User: A histidine at the end of a strand in the target, a YcxB-like protein domain-containing protein, lies against a loop of an 89-residue minibinder.

The target sequence is: MTDEEEPRSPLEMLRELLGAERMKLGVHIRKMNSPGSPVYRYGENVWPAALILVSSFAATAWVHFYLGAAILVVGCWWWLAKVQPRVKDGVFDRTTAWALQSDVHFDALWAKGVLSLYAELPDGRKLAATRRDDWRGFVRLVAREHAAPEAPREAA

The starting binder is: GAFAKLATLLFAIIYLNDFLEPWRFYSAGTKKKPKKEQKEENKKPTAVVMPLVDPEDVLEELKEMIETLIKLSIFFIKIEDKILKKRAQ

Predicted structure:
Amino acid sequence: MTDEEEPRSPLEMLRELLGAERMKLGVHIRKMNSPGSPVYRYGENVWPAALILVSSFAATAWVHFYLGAAILVVGCWWWLAKVQPRVKDGVFDRTTAWALQSDVHFDALWAKGVLSLYAELPDGRKLAATRRDDWRGFVRLVAREHAAPEAPREAA
Amino acid sequence: GAFAKLATLLFAIIYLNDFLEPWRFYSAGTKKKPKKEQKEENKKPTAVVMPLVDPEDVLEELKEMIETLIKLSIFFIKIEDKILKKRAQ
């Protein structure tokens, strides 16, 4: 008869809040981008360094020290300015997808302290939650504040 | 040498940048915004936010970064030594 779900699932609420841009998910990229992480990719972290070092080494050995140094400087700038942001966004995307698959995954990452939540309430207050806080309670609080009827505020 | 020192310095800068800004913050729709707005939204919120960093975690991560840079420095010295040996032949 009713098509509406009756879940009090905090994860479903979290997905809705993130989709509505009422909450932000914070990910600790350095911890998630380390060996042993479910989202770690060796190639994306090693290939820029390898390319830069091989190129600069070859240029220094076969052409001139100044060419090798120039490649090193320009390559590291390119790595810092262009490559790293893309790697970090990829780690964020994979972490978000993995964490939002289930409560078990989200709880595991939350306990490790690599996730955090940030929200701005309709009244302008800015709140955050970290591993020491209850993310389920935080999600419910933010969802309640955004769902509350605010007839007096509209009258003002 | 100079090559090893330059390489160590540049890699230290890259690793330090990663160490100083480890967090990213997004909503589902944030990535469609201009890069300038995305970059500002990626920054750690400043409101009633408690420190997101545990001092013991920071110290452990700093030790790991320093150990990595030391290993890289030794590696760069070895590369430079091989270059100098090859050119002397």

How are mutations in this binder judged?

Advisor: Each variant is compared with the current lead, the best design so far. Structures and outcomes are computed rather than measured, with each effect taken from how the predicted interfaces score.

User: What does proline 22 to tryptophan do?

Advisor: It ranks far worse. In the binder's loop, Pro22 rests on target His28 and makes a backbone hydrogen bond with target Ile29. The variant has no reliable pose, so the reason is an inference: the loop may need proline's compact, rigid ring.

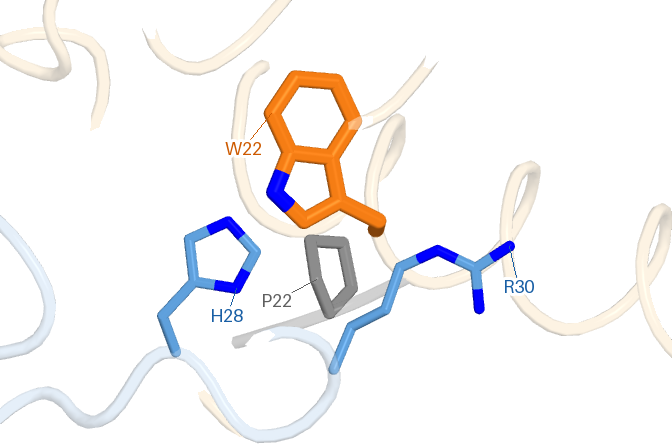
Proline 22 to tryptophan is shown near target His28 and Arg30, with the old side chain gray, the new one orange and target residues blue. Only one of the repeated predictions is pictured each time, with dashes for its possible hydrogen bonds; the text goes by what most predictions agree on, which may be fewer bonds.

User: And alanine 28 to proline?

Advisor: The ranking hardly moves, and the starting design stays. In the binder's second helix, a backbone hydrogen bond to target Leu18 gives way to packing against that residue, perhaps an even trade.

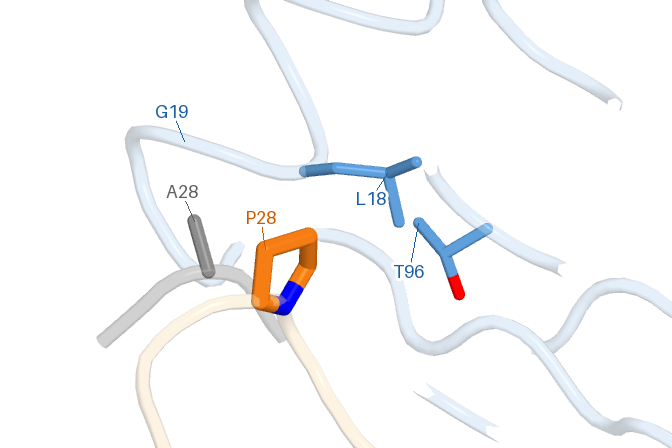
Alanine 28 to proline is shown with target Leu18, Gly19 and Thr96.

User: What about lysine 86 to glutamate?

Advisor: It scores about the same and is not kept. Lys86, in the binder's fourth helix, leans on target Trp62, while glutamate finds no steady partner. That contact appears dispensable.

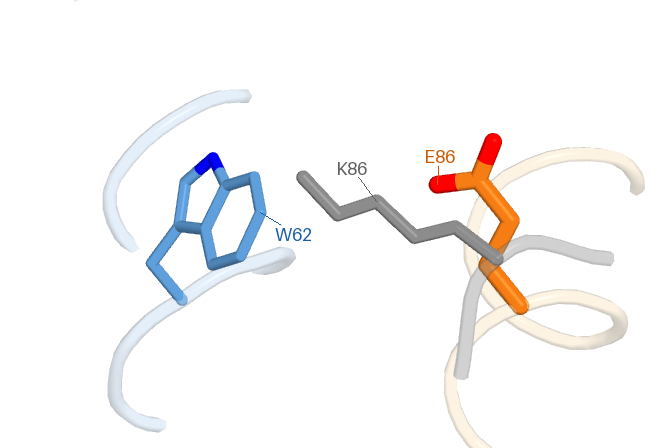
Lysine 86 to glutamate is shown beside target Trp62.

User: How do alanine 7 to leucine, aspartate 18 to asparagine and glycine 29 to isoleucine fare together?

Advisor: They are far inferior by the score. In the binder's first helix, Ala7 touches target Leu72 and Asp18 forms a salt bridge with target Lys88, while binder Gly29 grazes target Glu21. Added bulk or lost charge could be responsible, but the variant cannot be placed with confidence.

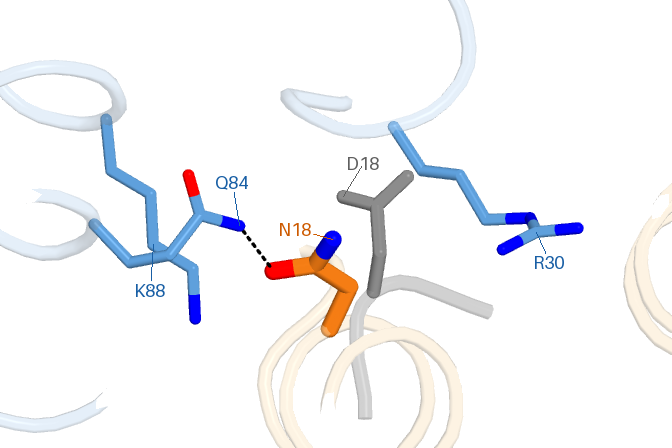
Aspartate 18 to asparagine is shown with target Arg30, Gln84 and Lys88.

User: And phenylalanine 25 to aspartate with phenylalanine 76 to tyrosine?

Advisor: The modelled interface deteriorates sharply, leaving no dependable pose. Binder Phe25 covers Lys24 and Gly26 of a target strand, and binder Phe76 meets target Leu53. Both replacements are more polar, which may spoil this packing.

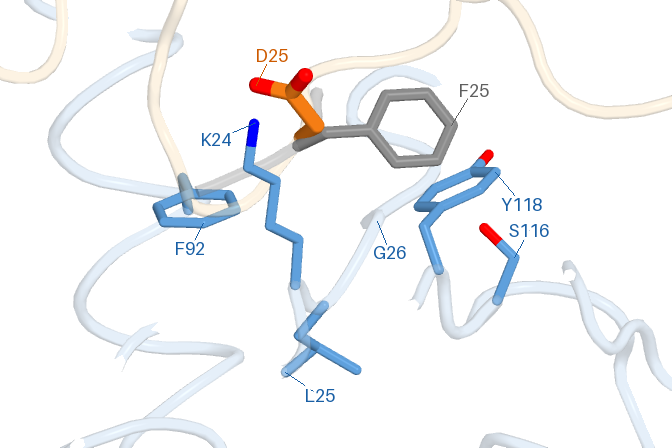
Phenylalanine 25 to aspartate is shown near target Lys24, Gly26 and Tyr118.

User: What of leucine 10 to alanine, isoleucine 14 to phenylalanine and phenylalanine 25 to histidine?

Advisor: This variant ranks far worse, and its placement is uncertain. Between them, binder Leu10 and Ile14 cover Leu72, Val73, Cys76 and Trp79 on a target helix. Shrinking one and enlarging the other may ruin that hydrophobic fit, though losing binder Phe25 could also matter.

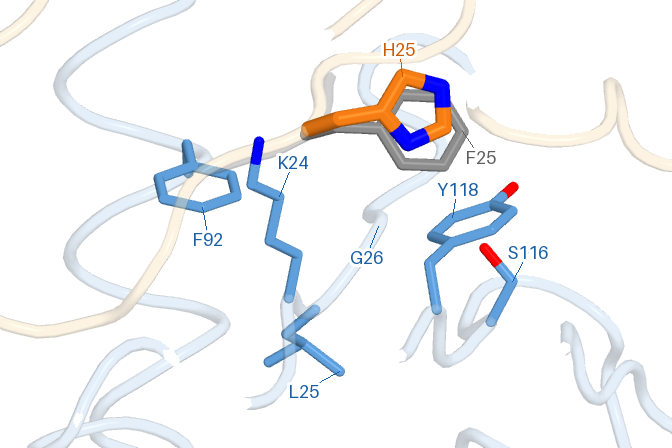
Phenylalanine 25 to histidine is shown near target Lys24, Gly26 and Tyr118.

User: What about proline 45 to isoleucine, aspartate 54 to proline and glutamate 61 to aspartate?

Advisor: The modelled interface improves, making this the current lead. In the binder's third helix, Ile45 packs against target Lys24 and Tyr118, where proline only brushes the tyrosine. Binder Pro54 lies against target Arg131 and Arg132, replacing salt bridges, and binder Asp61 keeps the bridge to target Arg30 but not Lys31. Better packing may outweigh the lost charge pairs, though no single mutation can take the credit.

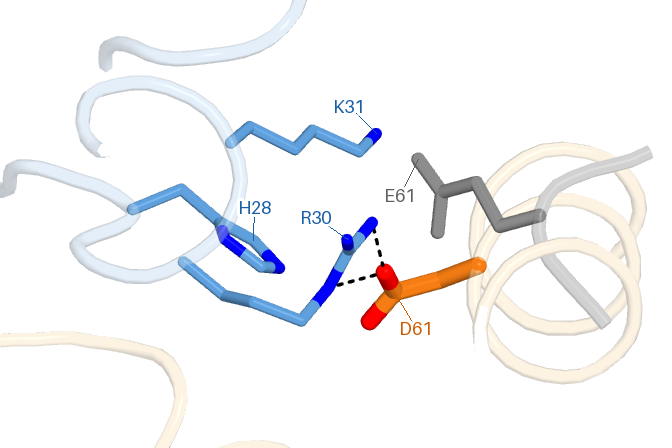
Glutamate 61 to aspartate is shown with target His28, Arg30 and Lys31.

User: And isoleucine 45 to methionine with aspartate 61 to serine?

Advisor: The score is essentially level, so the current lead stands. Binder Met45 keeps the same partners, while Ser61 gives up the bridge to target Arg30. Either that bridge matters little, or a new contact between binder Phe25 and target Tyr118 may compensate.

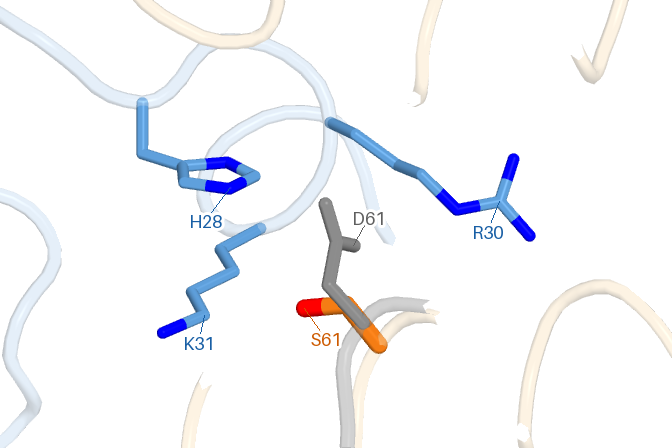
Aspartate 61 to serine is shown with target His28, Arg30 and Lys31.

User: What happens with leucine 6 to phenylalanine, alanine 7 to leucine and isoleucine 45 to lysine?

Advisor: The variant ranks worse. Binder Phe6 retains target Val73 but loses Ala69 and Leu72, and binder Leu7 now presses on that leucine. Binder Lys45 keeps isoleucine's partners. Since binder Leu10 and Phe11 also lose contacts, the extra bulk may displace the first helix.

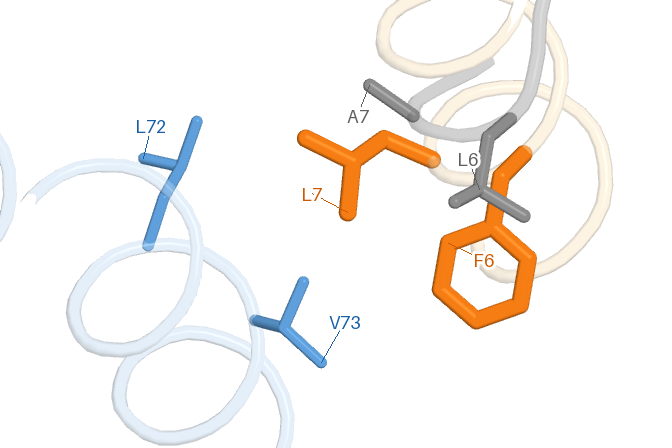
Leucine 6 to phenylalanine and alanine 7 to leucine are shown by target Leu72 and Val73, with the old binder laid onto the new pose.

User: How about phenylalanine 3 to histidine with tyrosine 26 to isoleucine?

Advisor: The pair is superior by the score and becomes the current lead. Like phenylalanine, binder His3 touches target Phe65 and Leu72, but it also reaches Phe57 and Gly68 and hydrogen bonds to Ser56 and Thr60. A ring with polar nitrogens plausibly suits this mix of hydroxyls and hydrophobic groups. Binder Ile26 keeps target Phe92 but loses tyrosine's other contacts, including a backbone bond to target Leu25. Its separate effect is unknown.

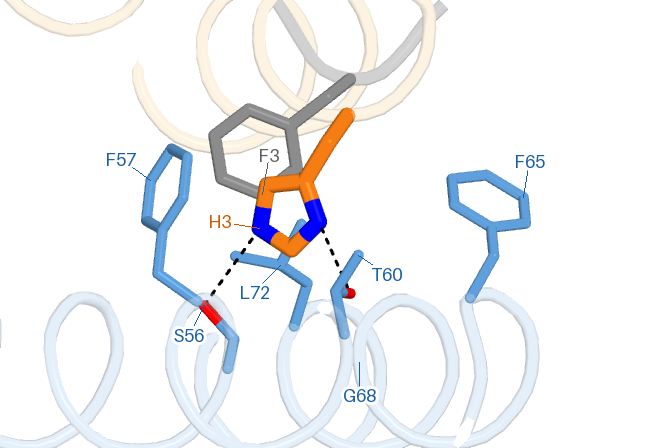
Phenylalanine 3 to histidine is shown among target Ser56, Thr60, Phe65 and Leu72.

User: What does proline 22 to leucine do?

Advisor: It ranks far worse, with no trustworthy pose. Both leucine and tryptophan fare badly here, suggesting that proline shapes the binder loop for its contacts with target His28 and Ile29.

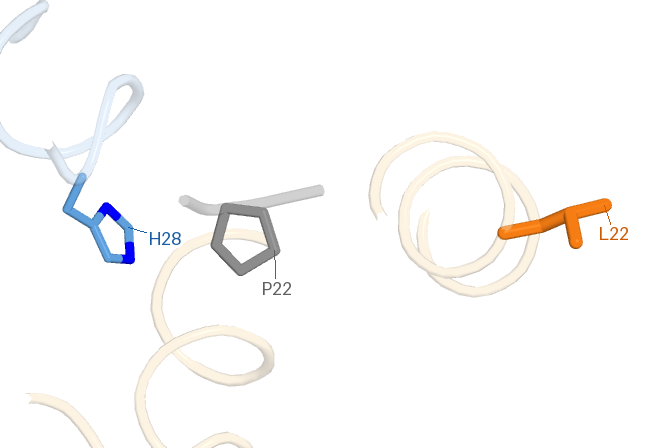
Proline 22 to leucine is shown by target His28, with the variant laid onto the earlier design's pose.

User: And tryptophan 23 to tyrosine with isoleucine 26 to tyrosine?

Advisor: The modelled interface deteriorates. In the binder loop, Trp23 spans two target segments, Gly26 to His28 and Val114 to Ser116. The smaller tyrosine hydrogen bonds to the backbone of target Gly113 but loses Val114 and Leu115. Binder Tyr26 regains its backbone bond, so reduced coverage at position 23 seems the likelier cause.

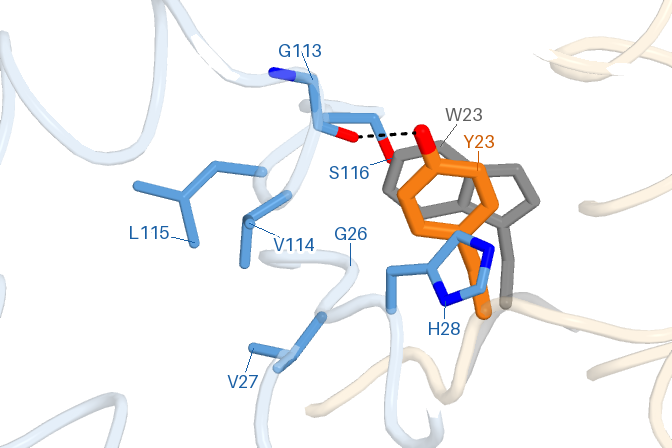
Tryptophan 23 to tyrosine is shown with target His28, Gly113, Val114 and Leu115.

User: What about alanine 7 to valine, tryptophan 23 to leucine and valine 48 to tyrosine?

Advisor: By the score, this is far inferior. Of tryptophan's partners, binder Leu23 keeps only target His28. Binder Val7 and Tyr48 both gain contacts, though His3, Leu10 and Phe11 in its first helix lose some. The missing large ring is probably costly, and crowding by valine may contribute.

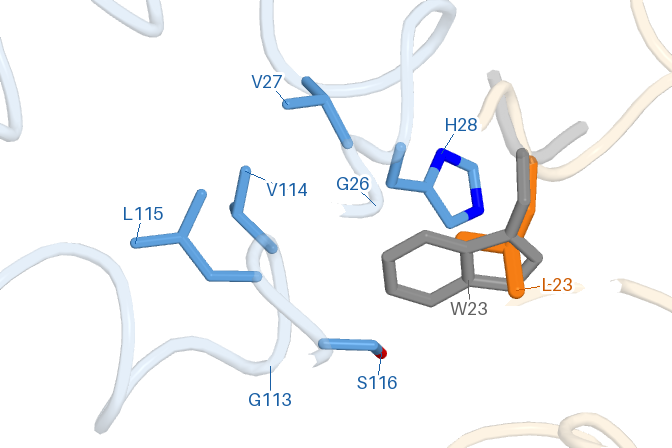
Tryptophan 23 to leucine is shown with target Gly26 to His28 and Gly113 to Ser116.

User: How do tyrosine 15 to glutamate, tryptophan 23 to tyrosine and threonine 30 to methionine fare?

Advisor: They rank about level with the current lead, which stays. Binder Tyr23 again loses target Val114 and Leu115. Binder Glu15 trades a faint touch on target Trp79 for a salt bridge with Arg30, and binder Met30 lies along target Lys24. These may offset the smaller ring.

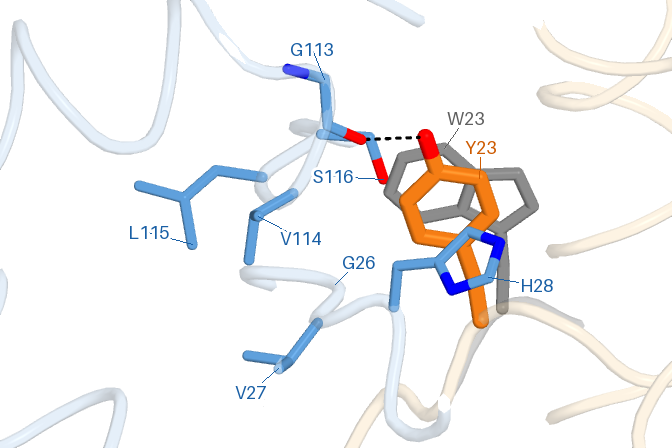
Tryptophan 23 to tyrosine is shown near target Gly113, Val114, Leu115 and Ser116.

User: And aspartate 18 to asparagine with arginine 24 to lysine?

Advisor: The score is little changed, and neither is kept. Binder Asn18 replaces the salt bridge to target Lys88 with a hydrogen bond. Binder Lys24 preserves arginine's backbone bond to target Val27 and its bridge to Asp89. Asparagine alone therefore seems unlikely to explain the earlier large drop.

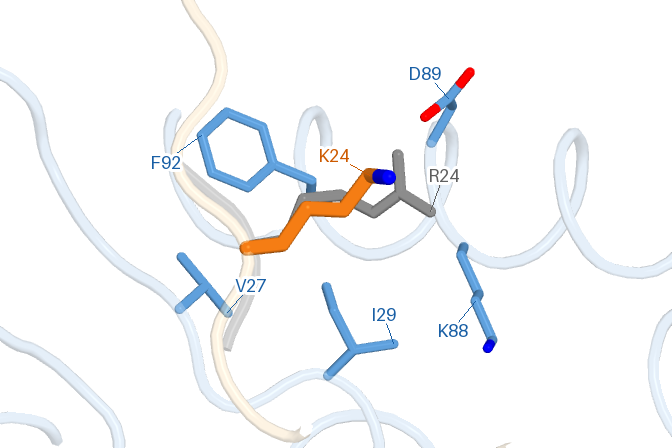
Arginine 24 to lysine is shown with target Val27, Asp89 and Phe92.

User: What of isoleucine 14 to serine with glutamate 56 to lysine?

Advisor: That variant ranks worse. The binder's small, polar Ser14 keeps target Trp79 but loses Cys76. Binder Lys56 forfeits glutamate's salt bridges to target Arg131 and Arg132, whose charge it now shares. Either loss could explain the result.

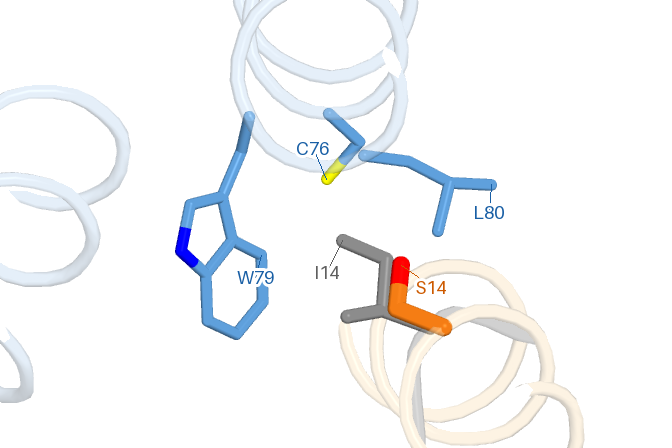
Isoleucine 14 to serine is shown with target Cys76, Trp79 and Leu80.

User: What does threonine 30 to methionine do alone?

Advisor: It ranks better and becomes the current lead. In the binder's second helix, Thr30 hydrogen bonds to target Lys24, whereas methionine packs against it, plausibly suiting lysine's long hydrocarbon stem. This supports the idea that Met30 masks a cost of Tyr23 in the earlier combination.

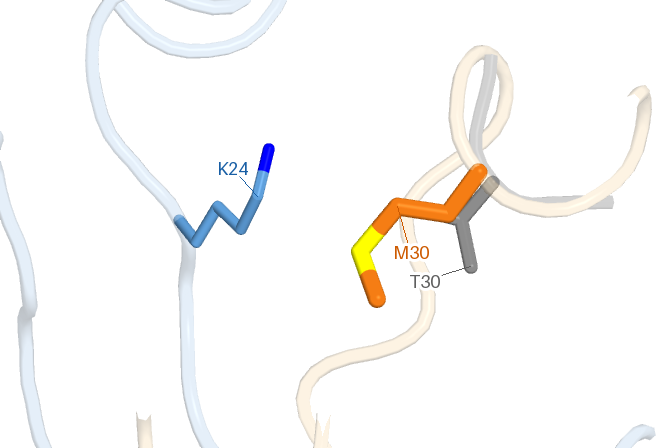
Threonine 30 to methionine is shown beside target Lys24.

User: Which design is best overall, and what does this target want?

Advisor: The best design is that Met30 variant: GAHAKLATLLFAIIYLNDFLEPWRFISAGMKKKPKKEQKEENKKITAVVMPLVPPEDVLEDLKEMIETLIKLSIFFIKIEDKILKKRAQ

It ranks far better than the start and has a confidently predicted interface, carrying His3, Ile26, Met30, Ile45, Pro54 and Asp61.

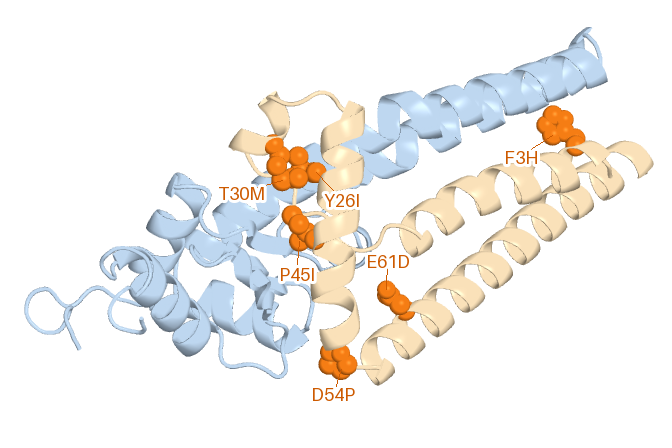
The whole final complex is shown with the target pale blue, the binder pale orange and side chains that differ from the start as orange spheres.

The predictions favor a binder loop with rigid Pro22, broad aromatic Trp23, a positive residue at 24 facing target Asp89, and probably Phe25. Along the binder's first helix, they favor hydrophobic Leu6, Leu10, Phe11 and Ile14, a small residue at 7 and a hydrogen-bonding ring at 3. Nonpolar chains at binder positions 30 and 45 appear to suit target Lys24, as an acid at binder position 56 suits target Arg131 and Arg132.

They disfavor replacing the binder's Pro22 with bulky residues, shrinking Trp23, crowding or thinning the first helix's hydrophobic face, and reversing the charge at 56. Of these preferences, only Pro22 and Met30 rest on single mutations, and the rest are inferred from combined mutations and modelled contacts.